User: The target is an HU family DNA-binding protein from Bacteroidales: MDNRTFIDKIAEKTGRSREEISDLTESLGVIVAEAIKDGDIVAIPSVGTFEPKLRAERITIHPSSGKKMLIPPKLTINFKPSSLLKQKIR

The starting binder is a nanobody, numbered sequentially: QVQLQESGGGLVQAGGSLRLSCAVSGISDYVRLMYWYRQAPGKQRELVAIILGRKYIRYADSAKGRFTISRDNTKNTVYLQMDNLKPEDTAVYYCNADWDGTHYWGQGTQVTVSS

Backbone model:
């Protein structure tokens, strides 16, 4: 399902215009990104929770050189599906 | 260019307290992702605490309940309040900033806890 089809389905279900739905989904992305950068979570009960995740630094072996490499910590986004969403796919 | 300056280290008796500061300069905004690390003689550098923005704080097990990371974004400064210090806490303490995927280090501040 591409983004156009996704927007169309929400517009149909809500009786709202494609433009309204597109603006709302763009705003959602902006709000989630700003929350994650502030160390916050975003909970959407029927969907799930977005949260910051920091991969810890670690040492690995470079496959070609055999030398130890330090992999520094990196900020990523973790998503945990809600209990409501999990129930809907059973 | 991101630059970091630690301060507040020193000699303290076991059970005492110290407050470390890490001042960040060279940018017009505050660095959201900051860490405290420490390195004792002959040991690897280890993570002590993490702060991301205003709401995400994590501690190493050795620091939980005794150390508190905080920030003052108006001064672009991160703090480490260290209470109930033990001789095992003796190390050089470093702050680290993750700015746009690049890690920047300060020069470190020595903390020495006598028994």
């Amino acid at each position: 399902m591409d983004n156009r089809t996704f927007i169309d389905k929400i517009a149909e279900k809500t009786g709202r215009s494609r433009e309204e739905i597109s603006d709302l989904t763009e705003s959602l992305g902006v709000i989630v990104a700003e929350a994650i950068k502030d160390g916050d979570i975003v909970a959407i009960p029927s969907v799930g929770t977005f949260e910051p995740k920091l991969r810890a630094e670690r040492i690995t072996i470079h496959p070609s050189s055999g030398k130890k490499m330090l992999i520094p910590p990196k900020l990523t986004i973790n998503f945990k599906p809600s209990s409501l969403l999990k129930q809907k796919i059973r | 260019q991101v630059q970091l300056q630690e301060s507040g280290g020193g000699l303290v008796q076991a059970g005492g307290s110290l407050r470390l500061s890490c001042a960040v300069s060279g940018i017009s905004d505050y660095v959201r992702l900051m860490y405290w690390y420490r390195q004792a003689p002959g040991k690897q550098r280890e993570l002590v605490a993490i702060i991301l923005g205003r709401k995400y704080i994590r501690y190493a097990d050795s620091a939980k309940g005794r150390f508190t990371i905080s920030r003052d974004n108006t001064k672009n400064t991160v703090y480490l309040q260290m209470d109930n210090l033990k001789p095992e806490d003796t190390a050089v303490y470093y702050c680290n900033a993750d700015w746009d995927g690049t890690h920047y280090w300060g020069q470190g501040t020595q903390v020495t806890v006598s028994s």

All structures and effects on binding here are computed, not measured.

How does mutating binder Tyr56 to Phe alter recognition of the target?

Advisor: Predicted recognition is essentially unchanged. Either ring at this CDR2 position rests against target Gly39, Pro52 and Leu54, so the hydroxyl seems dispensable. The starting sequence remains the working design.

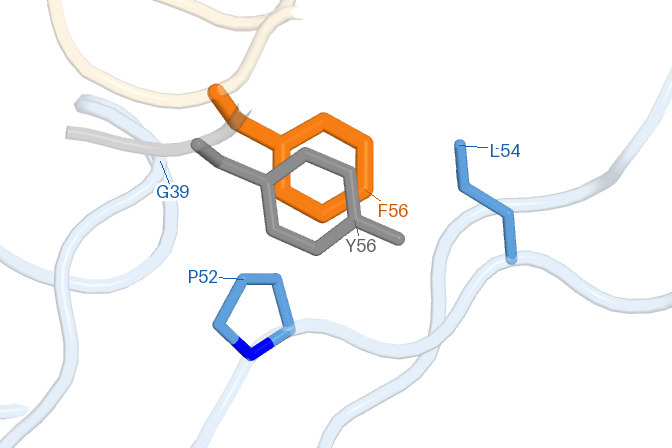
Tyr56 (gray) to Phe (orange), with target Gly39, Pro52 and Leu54 in blue. Here and below, any dashes link polar atoms that lie close in one sampled model; the text goes by what most predictions agree on, which may be fewer bonds.

User: Quick check on Ile50 to Val: gain, loss, or wash?

Advisor: A predicted wash. Valine is one carbon smaller but preserves this CDR2 residue's hydrophobic contact with target Leu54. Ile50 stays.

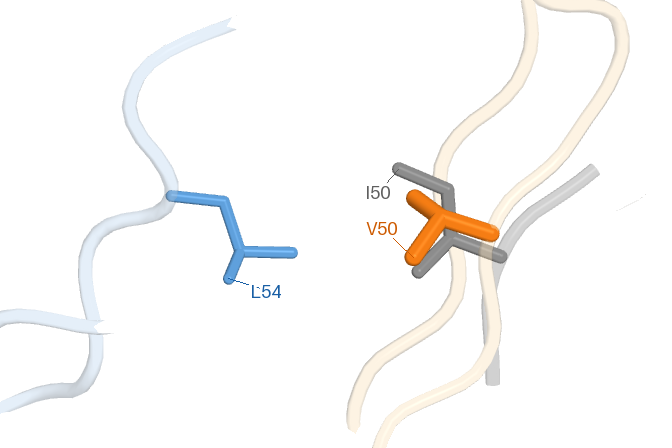
Ile50 to Val, with target Leu54.

User: Does Leu52 to Gln improve or worsen binding?

Advisor: It worsens predicted binding. Leu52 in CDR2 nestles against target Gly39, Pro52 and Leu75, a nonpolar patch that probably suits an amide poorly. The mutant cannot be placed reliably on the target, and Leu52 stays.

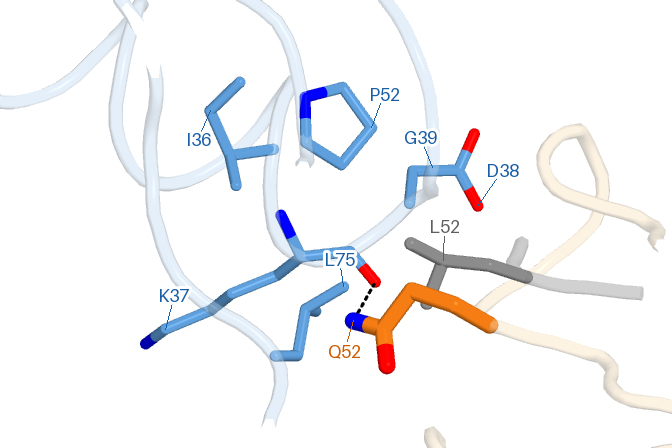
Leu52 to Gln, with target residues including Gly39, Pro52 and Leu75.

User: Report the expected outcome of Tyr56 to Leu relative to the working design.

Advisor: Likely much improved. Leucine keeps target Gly39 and Pro52 but releases Leu54. Elsewhere, binder Tyr35 and Tyr37 now meet target Pro72, and binder Ile50 reaches Pro73, although binder His103 loses its hydrogen bond to the Pro73 backbone. Leucine's shape may let the nanobody settle against these prolines. This becomes the working design.

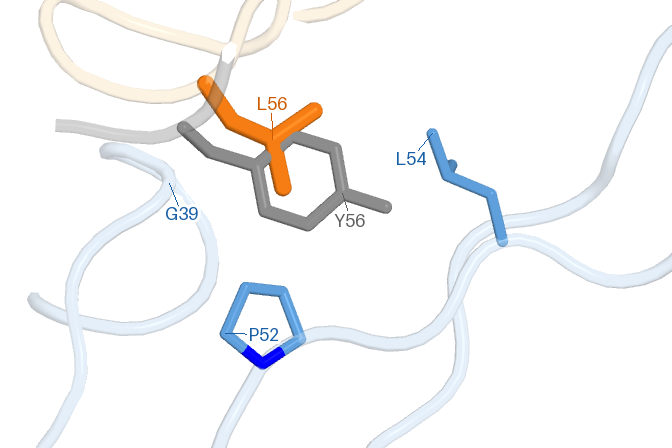
Tyr56 to Leu, with target Gly39, Pro52 and Leu54.

User: How do Gly53 to Ser and Leu56 to Gln together alter recognition?

Advisor: Predicted recognition worsens sharply. In CDR2, Gly53 only grazes target Lys37 and Asp38, while Leu56 lies against target Gly39 and Pro52. The mutant has no dependable binding geometry. Lost glycine flexibility or added polarity at 56 could be responsible, and neither mutation is kept.

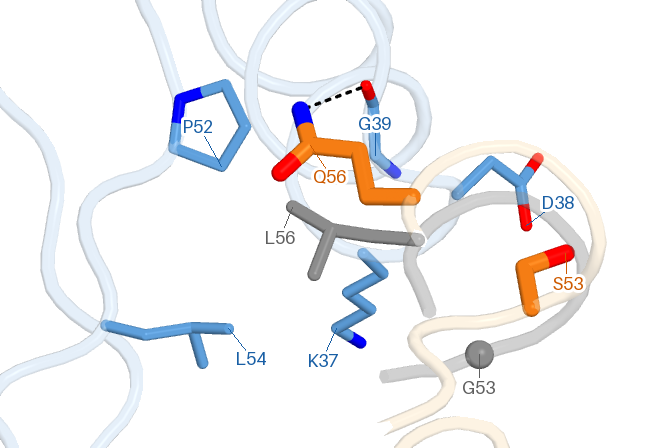
Gly53 to Ser and Leu56 to Gln, with target Lys37, Asp38, Gly39, Pro52 and Leu54.

User: Leu56 to Ile: gain, loss, or wash?

Advisor: A large predicted loss. Isoleucine still touches target Gly39 and Pro52, but the proline contacts gained by binder Tyr35, Tyr37 and Ile50 disappear, and His103's hydrogen bond returns. Branching nearer the backbone apparently undoes the fit, suggesting that shape matters beyond hydrophobicity. Leu56 stays.

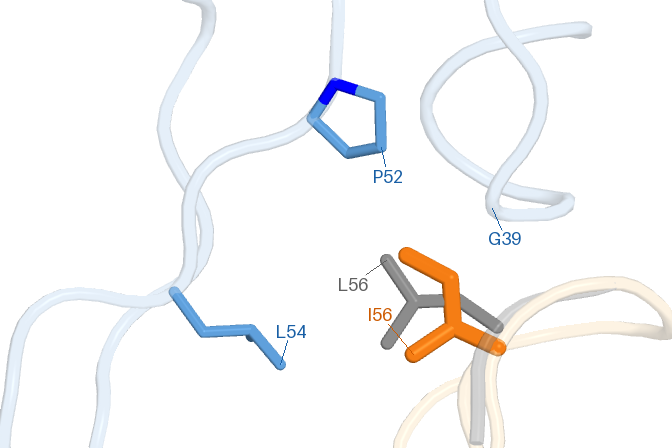
Leu56 to Ile, with target Gly39, Pro52 and Leu54.

User: Can you tell me whether Arg32 to Ser with Arg54 to Asn improves or worsens binding?

Advisor: The pair improves predicted binding. In CDR1, position 32 trades a salt bridge with target Glu34 for contact with Lys37. In CDR2, Asn54 replaces arginine's packing and salt bridge to target Asp38 with a hydrogen bond, preserving the backbone-mediated bonds. Binder Lys55 also gains contact with Asp38. Shorter side chains may fit this helix end better, though neither mutation can be credited alone. Both enter the working design.

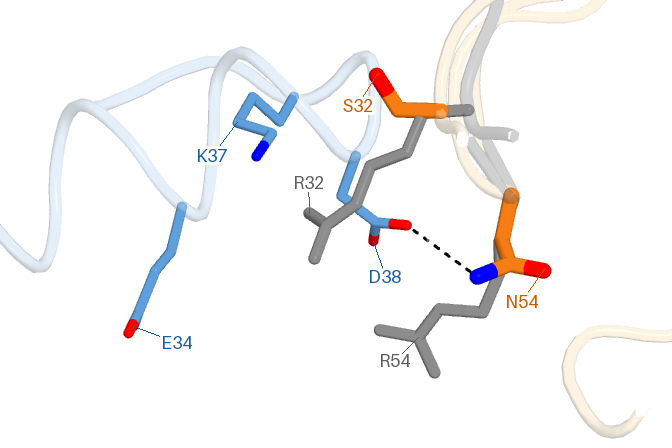
Arg32 to Ser and Arg54 to Asn, with target Glu34, Lys37 and Asp38.

User: What is the expected outcome of Asp98 to Lys?

Advisor: Likely comparable to the working design. Asp98 in CDR3 merely brushes target Lys74, and lysine finds no lasting partner. Binder Leu33 loses contact with target Leu54 at no evident cost. Asp98 stays.

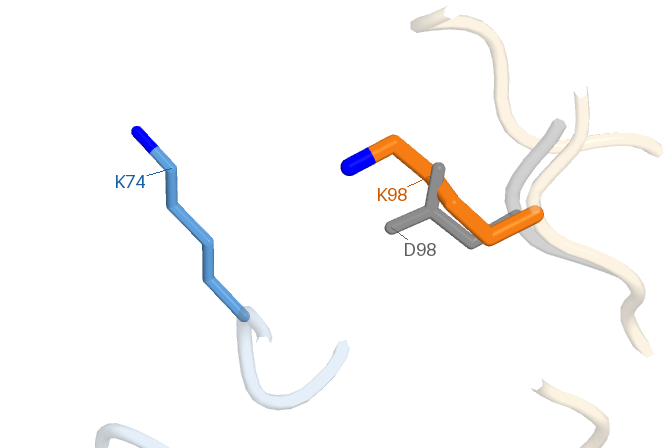
Asp98 to Lys, with target Lys74.

User: How does recognition respond to Asn54 to Lys plus Leu56 to Tyr?

Advisor: It is predicted to worsen greatly. Lys54 keeps the backbone-mediated bonds to target Asp38 but loses asparagine's additional hydrogen bond. Tyr56 regains target Leu54, while the three proline contacts associated with leucine vanish. New contacts from binder Ser32 to the target's Lys37 backbone and binder Gln44 to target Ile59 do not compensate. The earlier comparison implicates tyrosine, though Lys54 may contribute. Both are dropped.

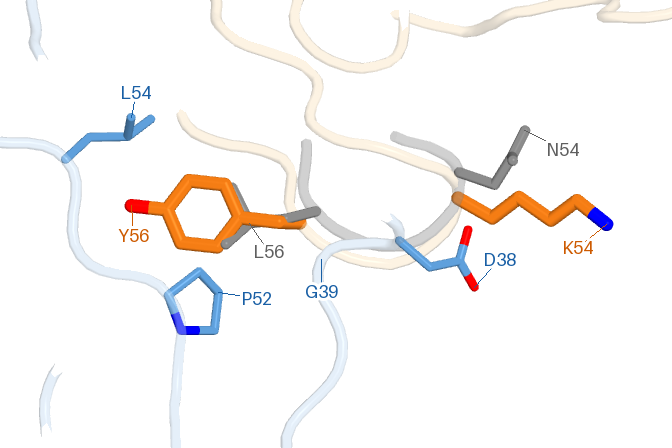
Asn54 to Lys and Leu56 to Tyr, with target Asp38, Gly39, Pro52 and Leu54.

User: Is Asn96 to Val a gain, a loss, or a wash?

Advisor: A predicted gain. Either residue at this CDR3 position only skims target Pro72, so direct contacts do not explain it. The binder's framework Tyr37 gains packing against target Glu57, which hints at an indirect effect. Val96 joins the working design.

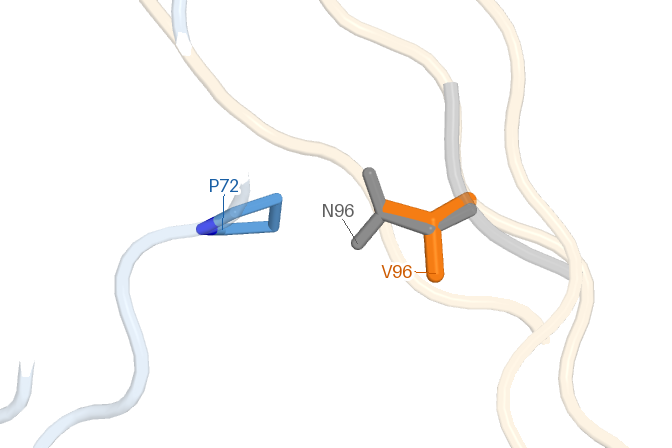
Asn96 to Val, with target Pro72.

User: Do Trp99 to Ile and His103 to Asn together improve or worsen binding?

Advisor: Neither; the prediction is neutral. In CDR3, position 99 has no persistent target contact either way. Asn103 keeps target Pro72 and hydrogen-bonds to Lys74, where histidine simply rests against it. Binder Asp98 adds a salt bridge to that lysine, and binder Gly101 a backbone hydrogen bond. Neither mutation is retained.

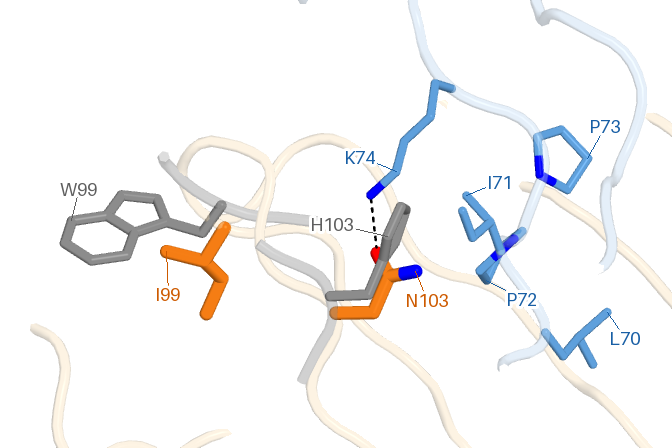
Trp99 to Ile and His103 to Asn, with target Leu70 through Lys74.

User: Report the expected outcome of His103 to Asn alone.

Advisor: Likely comparable. Asn103 again touches target Pro72 and bonds to Lys74, and binder Asp98's salt bridge appears without any change at 99. These polar interactions may only repay the cost of displacing water. His103 stays.

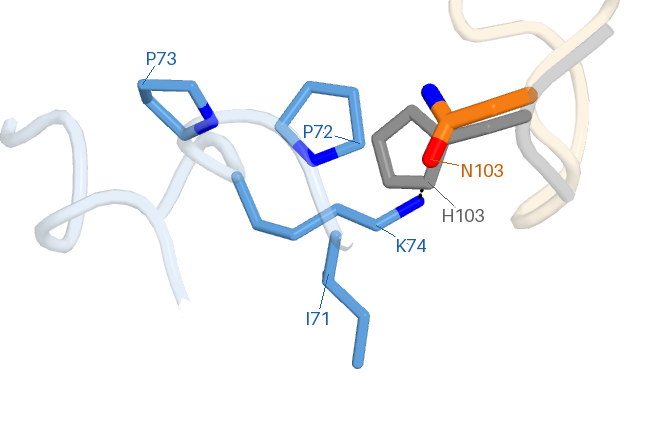
His103 to Asn, with target Ile71 through Lys74.

User: How does Leu52 to Gly alter recognition?

Advisor: Modelled recognition becomes far worse. Leucine's contacts with target Lys37, Gly39, Pro52 and Leu75 shrink to a faint touch on Lys37. Binder Ile50 loses target Leu54, while Asn54 loses a hydrogen bond and Lys55 its packing, both with target Asp38. Binder Leu33 and Leu56 pick up target Lys74 and Leu54, respectively, without rescuing the fit. Together with the glutamine result, this suggests that nonpolar bulk here anchors CDR2. Leu52 stays.

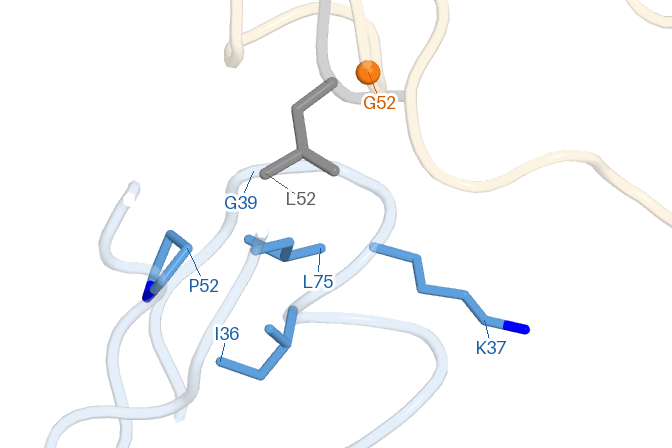
Leu52 to Gly, with target Ile36, Lys37, Gly39, Pro52 and Leu75.

User: Quick check on Ile57 to Leu: gain, loss, or wash?

Advisor: A computed wash. Neither side chain at this CDR2 position consistently reaches the target, which probably explains the tolerance. Ile57 stays.

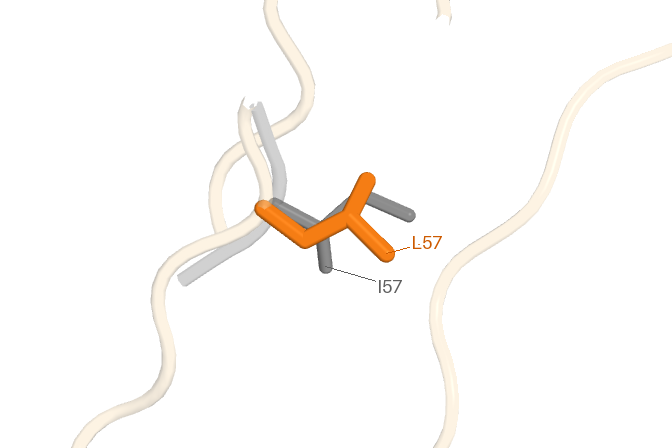
Ile57 to Leu, with no target residue near enough to draw.

User: Does Gly101 to Asp improve or worsen binding?

Advisor: Neither; predicted binding is similar. A glancing contact from CDR3 to target Lys74 becomes a salt bridge, but pairing with this lysine again brings no clear benefit. Gly101 stays.

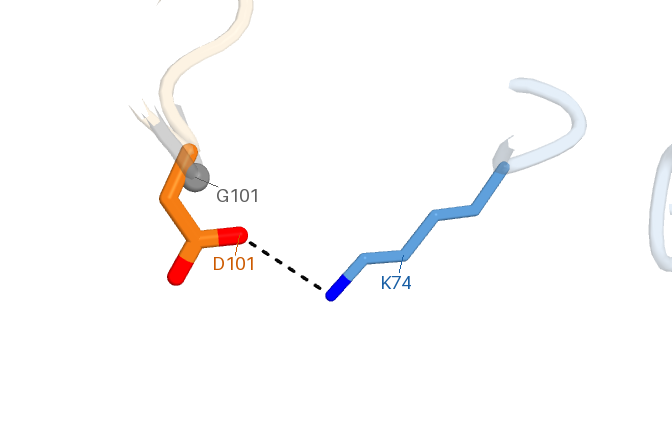
Gly101 to Asp, with target Lys74.

User: What is expected of Ser32 to Ala relative to the working design?

Advisor: Likely comparable. Both small side chains sit against target Lys37, so the hydroxyl appears unnecessary. Binder Leu56 also picks up target Leu54 without evident advantage. Ser32 stays.

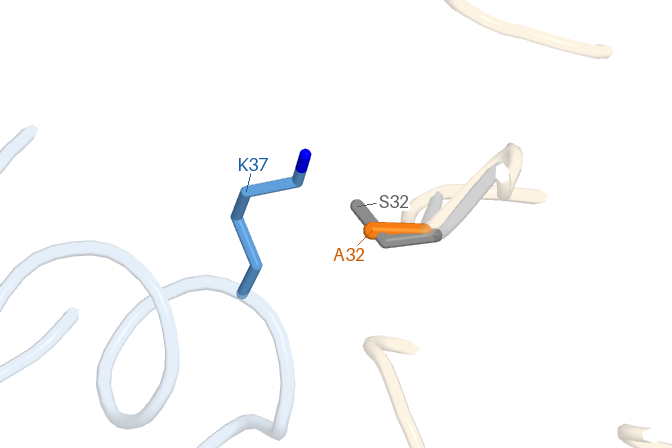
Ser32 to Ala, with target Lys37.

User: Which design comes out best overall?

Advisor: The one carrying Arg32 to Ser, Arg54 to Asn, Tyr56 to Leu and Asn96 to Val. It has a confidently modelled interface and is predicted to bind far better than the start.

Its sequence is: QVQLQESGGGLVQAGGSLRLSCAVSGISDYVSLMYWYRQAPGKQRELVAIILGNKLIRYADSAKGRFTISRDNTKNTVYLQMDNLKPEDTAVYYCVADWDGTHYWGQGTQVTVSS

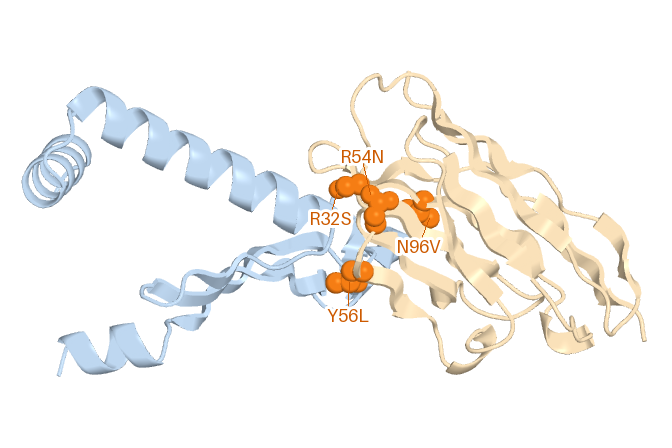
The final complex, with the target pale blue, the binder pale orange and the mutated side chains as orange spheres.

User: What does this target want from a binder?

Advisor: The predictions favor a CDR2 that combines nonpolar packing with backbone pairing. Binder Leu52 covers the patch around target Pro52 and Leu75, binder residues 53 to 55 bond to the backbone of target Lys37 and Asp38, and binder Lys55 pairs with target Asp40. Leucine is the preferred residue at 56, apparently helping binder Tyr35, Tyr37 and Ile50 reach target Pro72 and Pro73. Nonpolar Leu33 and Ile50 on the binder also cover target Leu54.

They further favor valine at binder position 96, and a small residue at 32 alongside asparagine at 54. They argue against glycine or glutamine at 52, aromatic rings or isoleucine at 56, and Ser53 combined with Gln56. Extra polar bonds from CDR3 to target Lys74 offer no clear predicted gain.